# Mutating a minibinder against a DUF5640 protein

The target was a DUF5640 domain-containing protein from Paenibacillaceae.

Target sequence: MSKLRALFMFIGILFAISGCTQKNEDLIIGNWVGDQASQKFGVIEELSQYNYLEITNTEVIIKNFVYLMQDNKMVMEFSDGEKQMKYELINKNHITINNKRYTIDLKKNEMTIKNENVELHYKKEGK

Starting minibinder: MSRKELIEKLLKFLYELIYEYFRRRRRRRGGKRRRGNGVPDFTIDEALDILLAQLKFLAGPMSDEYKERIKEVERLIKKYRKLKKQ

Backbone model:
């Protein structure tokens, strides 16, 4: 009886871990708008230079935009000069972007990417 | 467009939005009550929140350079919201 309960709990833990990994791979895909940023004095991170991330299965496309008023609505106007970066989700809490390692806190509509130099906060567009 | 150019464009838009809507509200109060089939006030508040967040993201890494200008914008938004409640 106790061995079956332990096995069931162990199996449940494995499913939870696997489910979290799959959710992160799905959750990260989409368009993210920069919300807040801080950076260690004297160090410039390339990722912090852009306020918009377009994330697909294999790449992060970093872009800049501003809001403009058009017909009494705020619309996004993207600037030229986007860049493509490779990324890899290492585990629940770590990501590499352009071969740099970051800590990631990924939720359904919010994402924080940080290391010793920067802390970057994003919100998912359209959510 | 460079990040500094984006920040300057954003600051200009923020000031324009704050002052233009603040002045329009003052002028309309002086003569005639605003009618309800126009632009709702919460749209202005939502735009200010969005633009301020965008400003803080783009300028945040350069906080010493833009610190005082961000503080001024925050003060003006607070003033606008205080007058709106009156």

All structures and binding outcomes described here were computed with a model rather than measured.

## Step 1: F13D, F57W and L58H

Combining F13D in the binder's helix 1 with F57W and L58H in helix 3 gave a variant predicted to bind worse. In the parent, F13 lay against target strand residues Y67, L68 and M69, F57 against a patch including Q36, N51 and Y122, and L58 against target N51. The variant could not be placed reliably. A charge beside a hydrophobic strand may have been costly, but the three effects could not be separated, and the parent was kept.

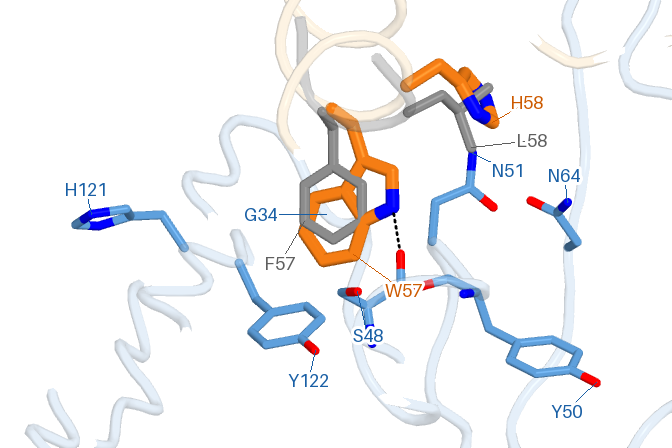
F57W and L58H near target Y50, N51 and Y122, with old side chains in gray, new ones in orange and target residues in blue. In every panel, a dashed line is a polar contact in that particular model; a bond that most other predictions lack is treated as absent in the text.

## Step 2: I50L, A53V and F57Q

The helix 3 mutations I50L, A53V and F57Q were together predicted to bind worse and were dropped. Binder I50 had rested on target Y67, while A53 only grazed target G34 and D35. No dependable pose emerged. Replacing the broad ring of F57 with a polar amide was the sharpest chemical change and a plausible, though unproven, cause.

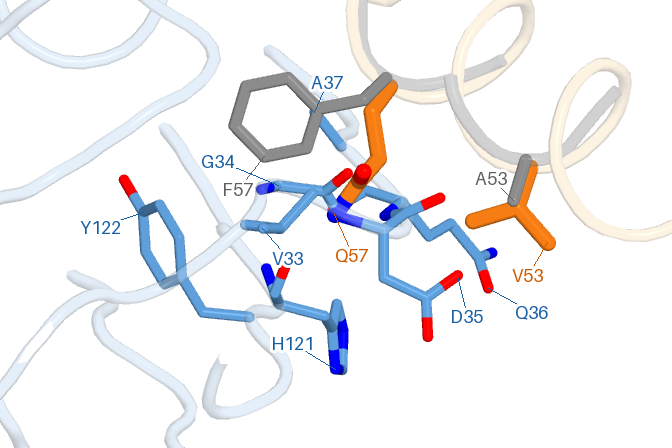
F57Q and A53V near target G34, D35 and Q36, with the variant laid onto the parent's pose.

## Step 3: Y21I and I50Y

With Y21I in helix 1 and I50Y in helix 3, the binder was predicted to bind worse, so the parent stayed. Position 21 made no lasting target contact in either form. The new tyrosine kept the contact with target Y67 and hydrogen-bonded to target Q36. However, the binder shifted: its M1 reached target E77 and D80, while its L51 left target M74 and its F57 left target G34 and D35. The new hydrogen bonds apparently did not compensate for the lost packing.

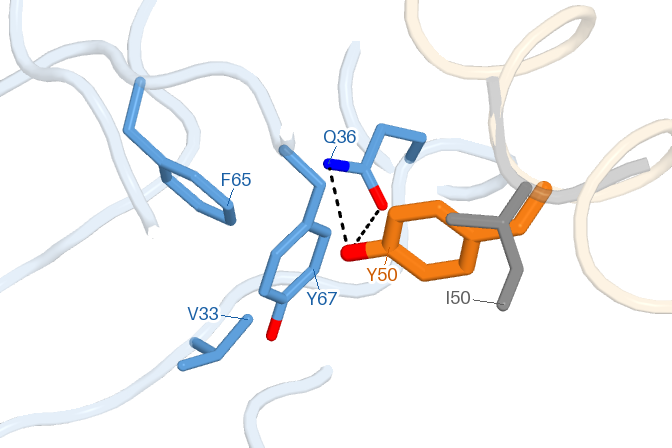
I50Y near target Q36 and Y67, with the parent laid onto the new pose.

## Step 4: F13L, I50M and F57Q

A variant carrying F13L, I50M and F57Q was predicted to bind worse and was discarded. Positions 13 and 50, which had both touched target Y67, remained hydrophobic, yet the binder's placement became uncertain. F57Q was shared with step 2, strengthening the suspicion that the ring mattered, although it was never tested alone.

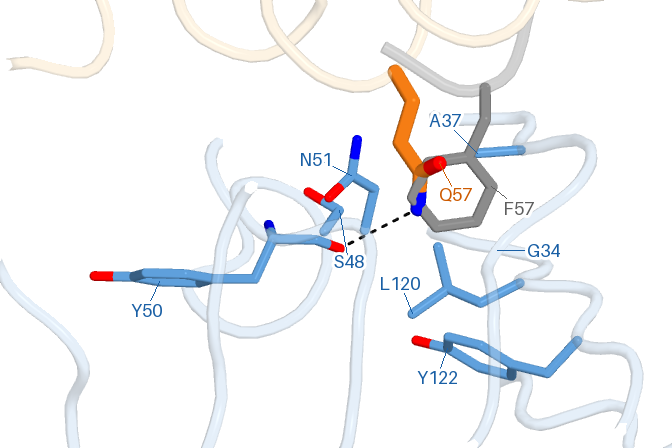
F57Q near target A37, N51, L120 and Y122.

## Step 5: Q54K

The single helix 3 mutation Q54K was predicted to bind far worse and was not kept. Binder Q54 had nestled against target F65 and Y67 and hydrogen-bonded to the F65 backbone. With lysine, no credible pose was found. A glutamine amide can both donate and accept hydrogen bonds, which suits an exposed strand backbone. Lysine can only donate, and its charge is costly to bury.

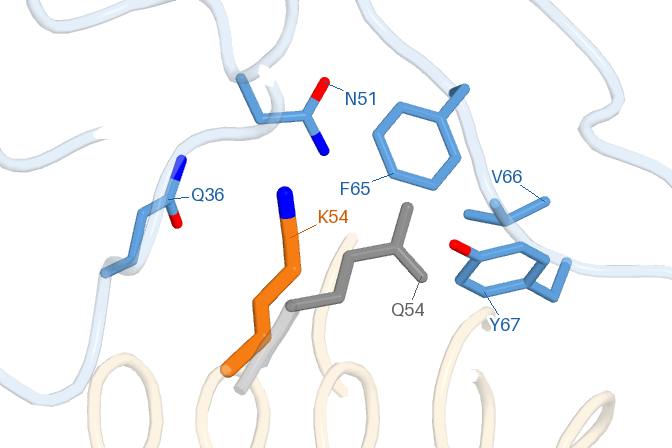
Q54K near target F65, V66 and Y67.

## Step 6: L6R

L6R, in helix 1, was predicted to bind worse, leaving the parent in place. The leucine had sat against target N64 and V66, and the arginine variant had no reliable pose. This site probably needed a nonpolar side chain to cover the valine, a role poorly suited to a strongly hydrated guanidinium group.

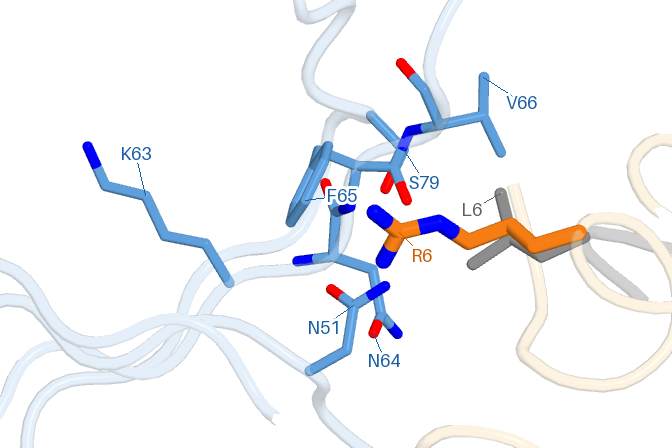
L6R near target N64, V66 and S79, with the variant laid onto the parent's pose.

## Step 7: E20M

The helix 1 mutation E20M was predicted to bind better, and this variant became the parent. Neither glutamate nor methionine touched the target consistently, although binder F42 gained a contact with target K73. Removing the charge may have acted indirectly, but the contacts offered no clear explanation.

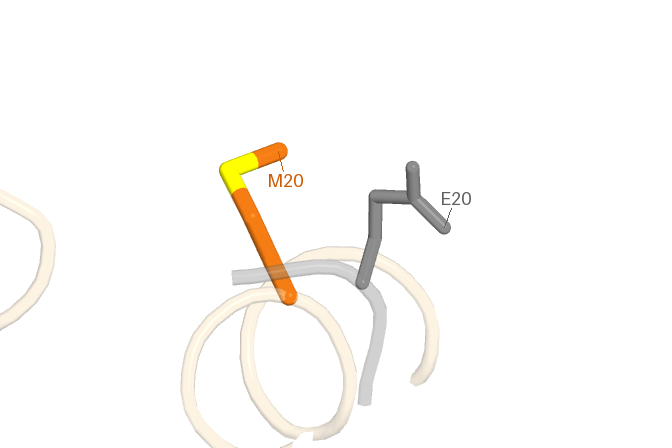
E20M, with no target residue close enough to be drawn.

## Step 8: L6M, F13N and L58F

Together, L6M, F13N and L58F were predicted to bind better, and all three were carried forward. M6 kept the contacts that leucine had made in the parent with target N64, F65, V66 and S79. N13 gave up the ring's contacts with target Y67 and M74, stayed against L68 and M69, and added a hydrogen bond to the M69 backbone. Position 58 moved from target N51 to N64, F65 and V66.

The pose shifted as well. Binder Q54 lost its hydrogen bond to target F65 and settled against Y67, bonding to that backbone instead. Binder R3 and F42 lost their packing on target Q49 and K73, respectively. An added backbone bond and an aromatic ring over the strand were both plausible benefits, but no single mutation could be credited.

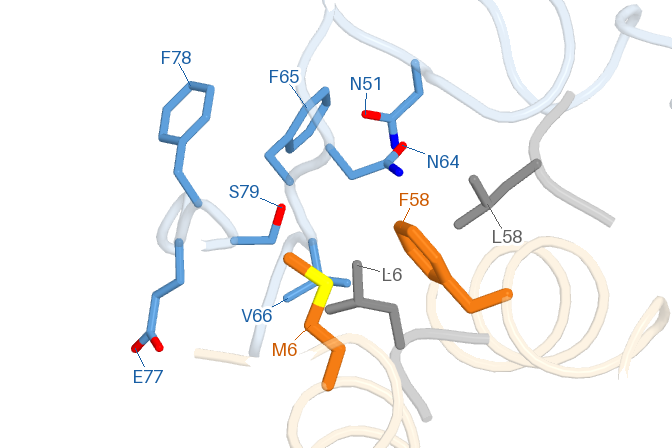
L6M and L58F near target N64, F65, V66 and S79.

## Step 9: M1L

At the binder's N-terminus, M1L was predicted to bind about as well as the parent and was not adopted. Methionine's contact with target E77 disappeared, while binder P61 picked up target F41. Both versions of residue 1 hydrogen-bonded to target D80 through their backbone, which may explain why the side chain mattered little.

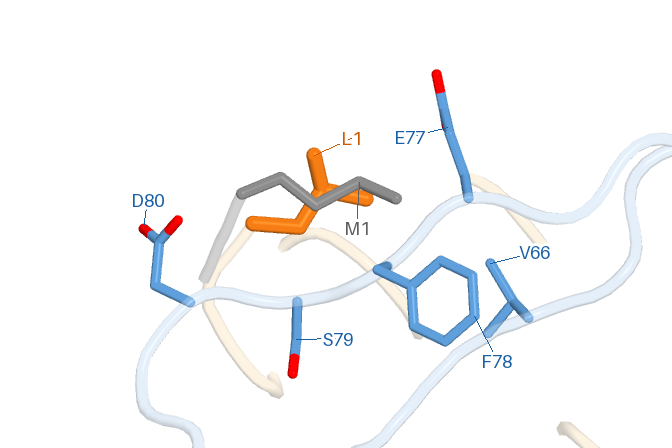
M1L near target E77 and D80.

## Step 10: V39L and L51D

Pairing the loop mutation V39L with L51D in helix 3 gave a binder predicted to bind far worse, and it was set aside. V39 had only brushed target N72, and leucine made no persistent contact. Binder L51 had rested on target L68, whereas aspartate hardly reached target Y67 and M74. Binder N13 also lost its hold on target M69, and I50 on target M74. A carboxylate in this hydrophobic region was the likelier culprit.

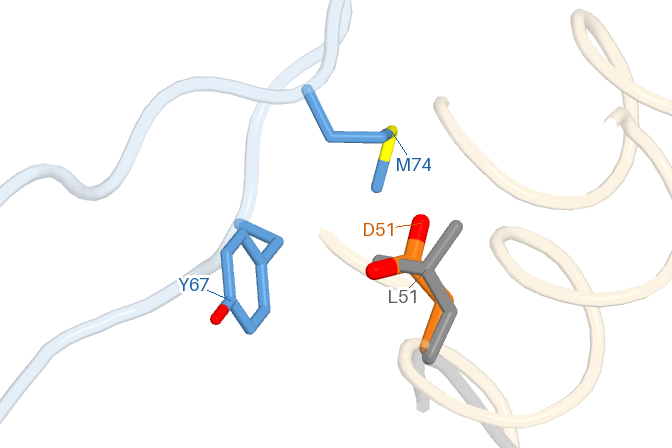
L51D near target Y67 and M74, with the parent laid onto the new pose.

## Step 11: R3N, N13W and F42Y

The combination of R3N, N13W and F42Y was predicted to bind worse, so the parent was retained. Position 3 remained at the fringe of the interface. Tryptophan still touched target M69 but lost asparagine's backbone hydrogen bond and its contact with target L68. At position 42 in helix 3, tyrosine extended the contact from target M74 to M69, N72 and K73. The binder shifted, however, breaking the salt bridge between its K9 and target E77. Gains around one site may have been outweighed by losses along helix 1.

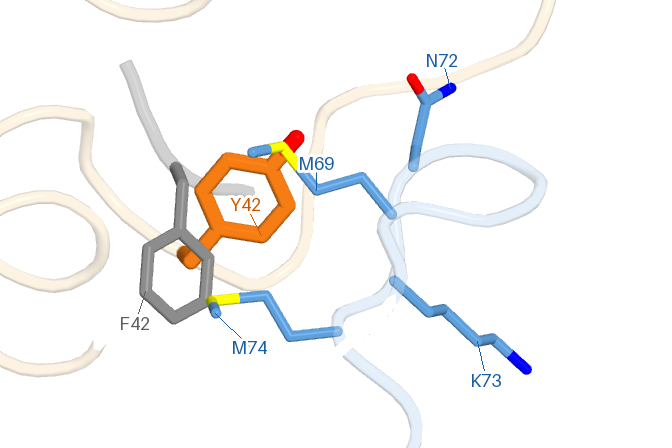
F42Y near target M69, N72, K73 and M74.

## Step 12: V39H and A47D

V39H with A47D left predicted binding essentially unchanged, and neither was kept. H39 made no stable target contact. In helix 3, A47 had only skimmed target M69, whereas aspartate lay against M69 and M74. Meanwhile, the K9 salt bridge to target E77 and the N13 contact with target L68 were lost. Gains and losses may have cancelled.

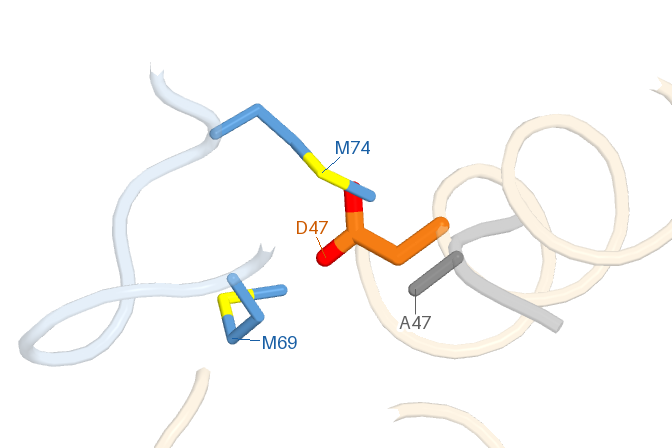
A47D near target M69 and M74.

## Step 13: M1L, M6F and Q54V

Introducing M1L, M6F and Q54V produced a variant predicted to bind far worse, and the parent stood. No trustworthy pose was obtained. M1L alone had been neutral, which pointed toward the other two mutations. Phenylalanine added bulk at position 6, while valine could not replace the side-chain hydrogen bond from Q54 to the target Y67 backbone. Step 5 had already shown position 54 to be sensitive.

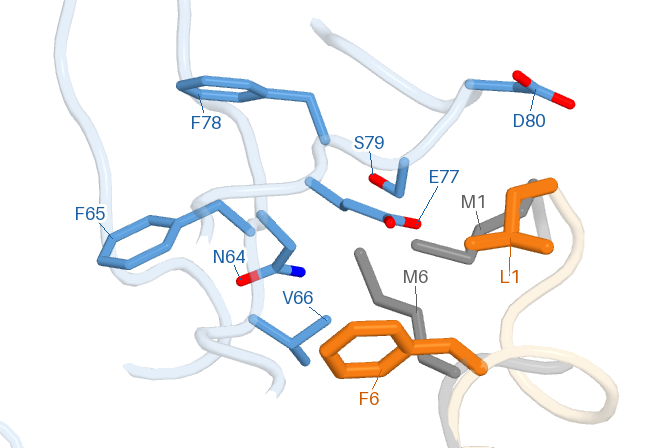
M6F and M1L near target V66, E77, S79 and D80, with the variant laid onto the parent's pose.

## Step 14: R3Q and L51V

Predicted binding stayed about level with R3Q and L51V, which were not carried forward. Q3 lost arginine's faint contact with target Q49 and N64. Valine gave up target L68 and only grazed Y67 and M74. Binder N13 and Q54 gained hydrogen bonds to the backbones of target Y67 and F65, respectively, while M6 and F58 lost contact with F65. Compared with step 10, this suggested that position 51 tolerated a smaller side chain more readily than a charged one.

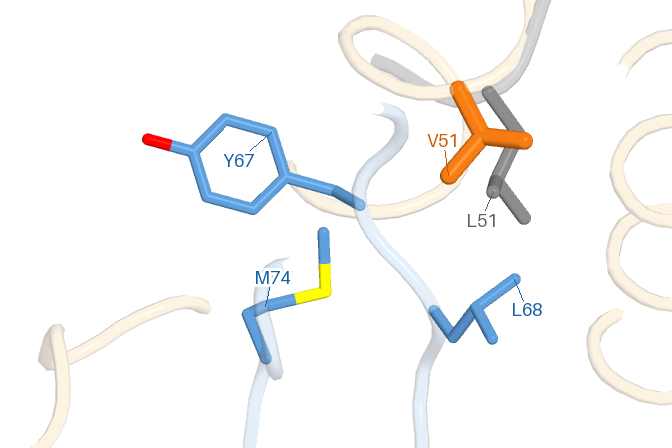
L51V near target Y67, L68 and M74.

## Step 15: F42E and Q54F

The helix 3 pair F42E and Q54F was predicted to bind far worse and was rejected. Glutamate lost the ring's contact with target M74. F54 lay against target F65, V66 and Y67 but could not supply glutamine's hydrogen bond to the strand backbone. Either loss could have contributed, although every replacement of Q54 had now accompanied a large drop.

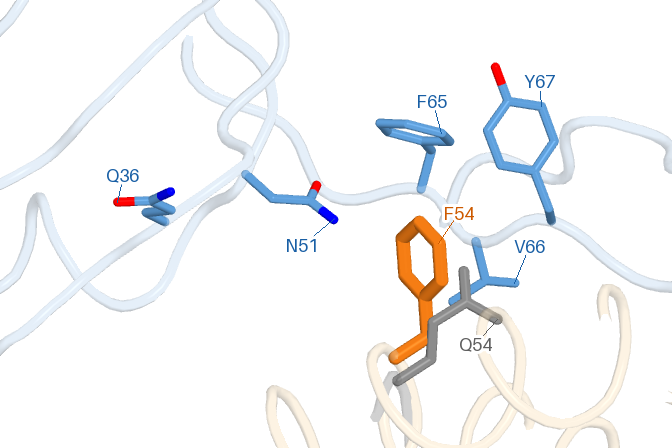
Q54F near target F65, V66 and Y67.

## Step 16: M6F and G60R

With M6F and G60R, the design was predicted to bind better and became the new parent. F6 kept methionine's contacts with target N64, F65, V66 and S79 and also reached F78. At the end of helix 3, where glycine had made no regular contact, R60 lay against target F41, an arrangement that can allow a cation–π interaction. Binder F57 gained target Q36, while M1 lost target E77 and F58 lost target F65.

Either mutation could have driven the gain. Because F6 was accommodated here, Q54V became the most likely cause of the drop in step 13.

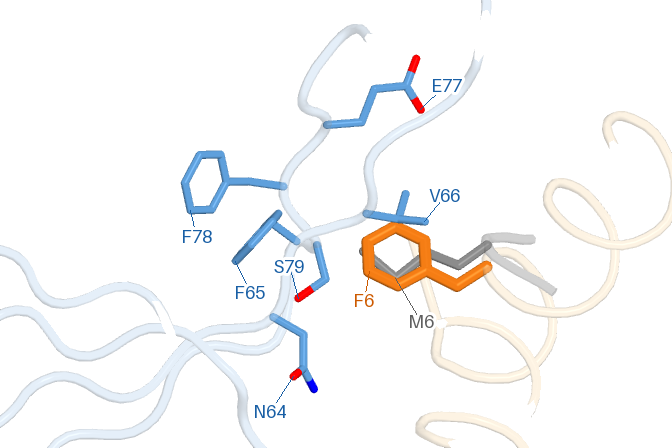
M6F near target N64, V66, F78 and S79.

## Step 17: N37G

The loop mutation N37G made no appreciable difference to predicted binding and was not adopted. Neither residue held a contact with the target, consistent with a position outside the interface.

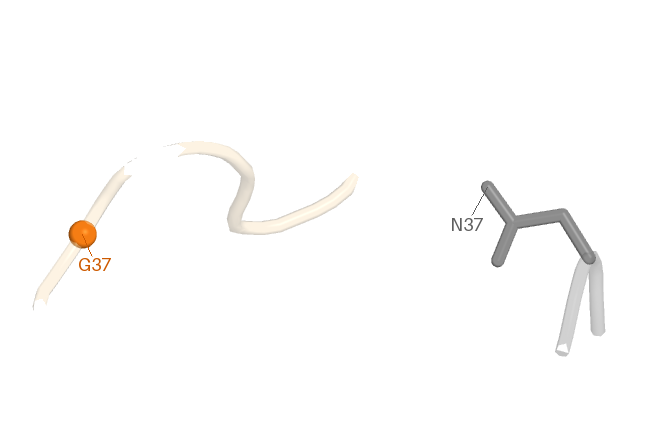
N37G, with the parent laid onto the new pose and no target residue close enough to be drawn.

## The final design

The best design came from step 16 and was predicted to bind far better than the start, with a confidently modelled interface. It differed from the starting binder by L6F, F13N, E20M, L58F and G60R.

Final sequence: MSRKEFIEKLLKNLYELIYMYFRRRRRRRGGKRRRGNGVPDFTIDEALDILLAQLKFFARPMSDEYKERIKEVERLIKKYRKLKKQ

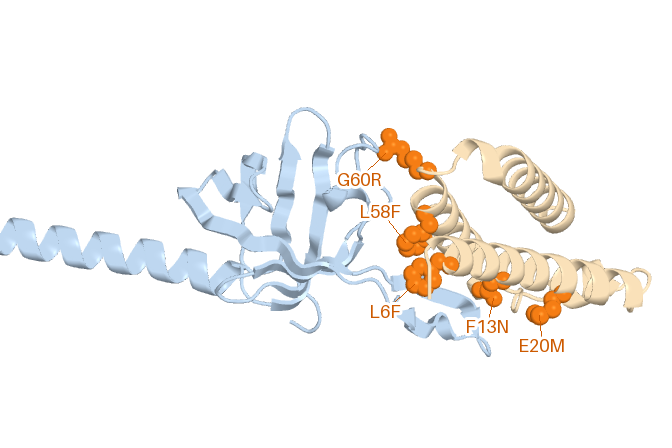
The whole final complex, with the target in pale blue, the binder in pale orange and side chains that differ from the start as orange spheres.

## What this target wants from a binder

The predictions favored hydrophobic cover over the target's F65–M69 strand, combined with amides that hydrogen-bond to its backbone. Glutamine at binder position 54, bonded to target Y67, was the clearest preference. Asparagine at 13 played a similar role at target M69, although its benefit was never isolated.

Around these amides, the best design placed nonpolar residues: F6 and F58 against target N64 and V66, L10 and L51 against L68, L17 against M69, and I50 against M74. Binder F57 covered a neighboring patch formed by target Q36, F41, Q49, Y50 and N51, with R60 also on F41. Binder K9 formed a salt bridge with target E77, and the backbone of residue 1 bonded to target D80. Methionine was favored over glutamate at 20 for reasons the contacts did not reveal, while the side chains at 1 and 37 appeared to matter little.

The predictions argued against replacing Q54 or putting a charge at position 6. More tentatively, since the evidence came from combined mutations, they also disfavored an acidic residue at 51 and any replacement of F57.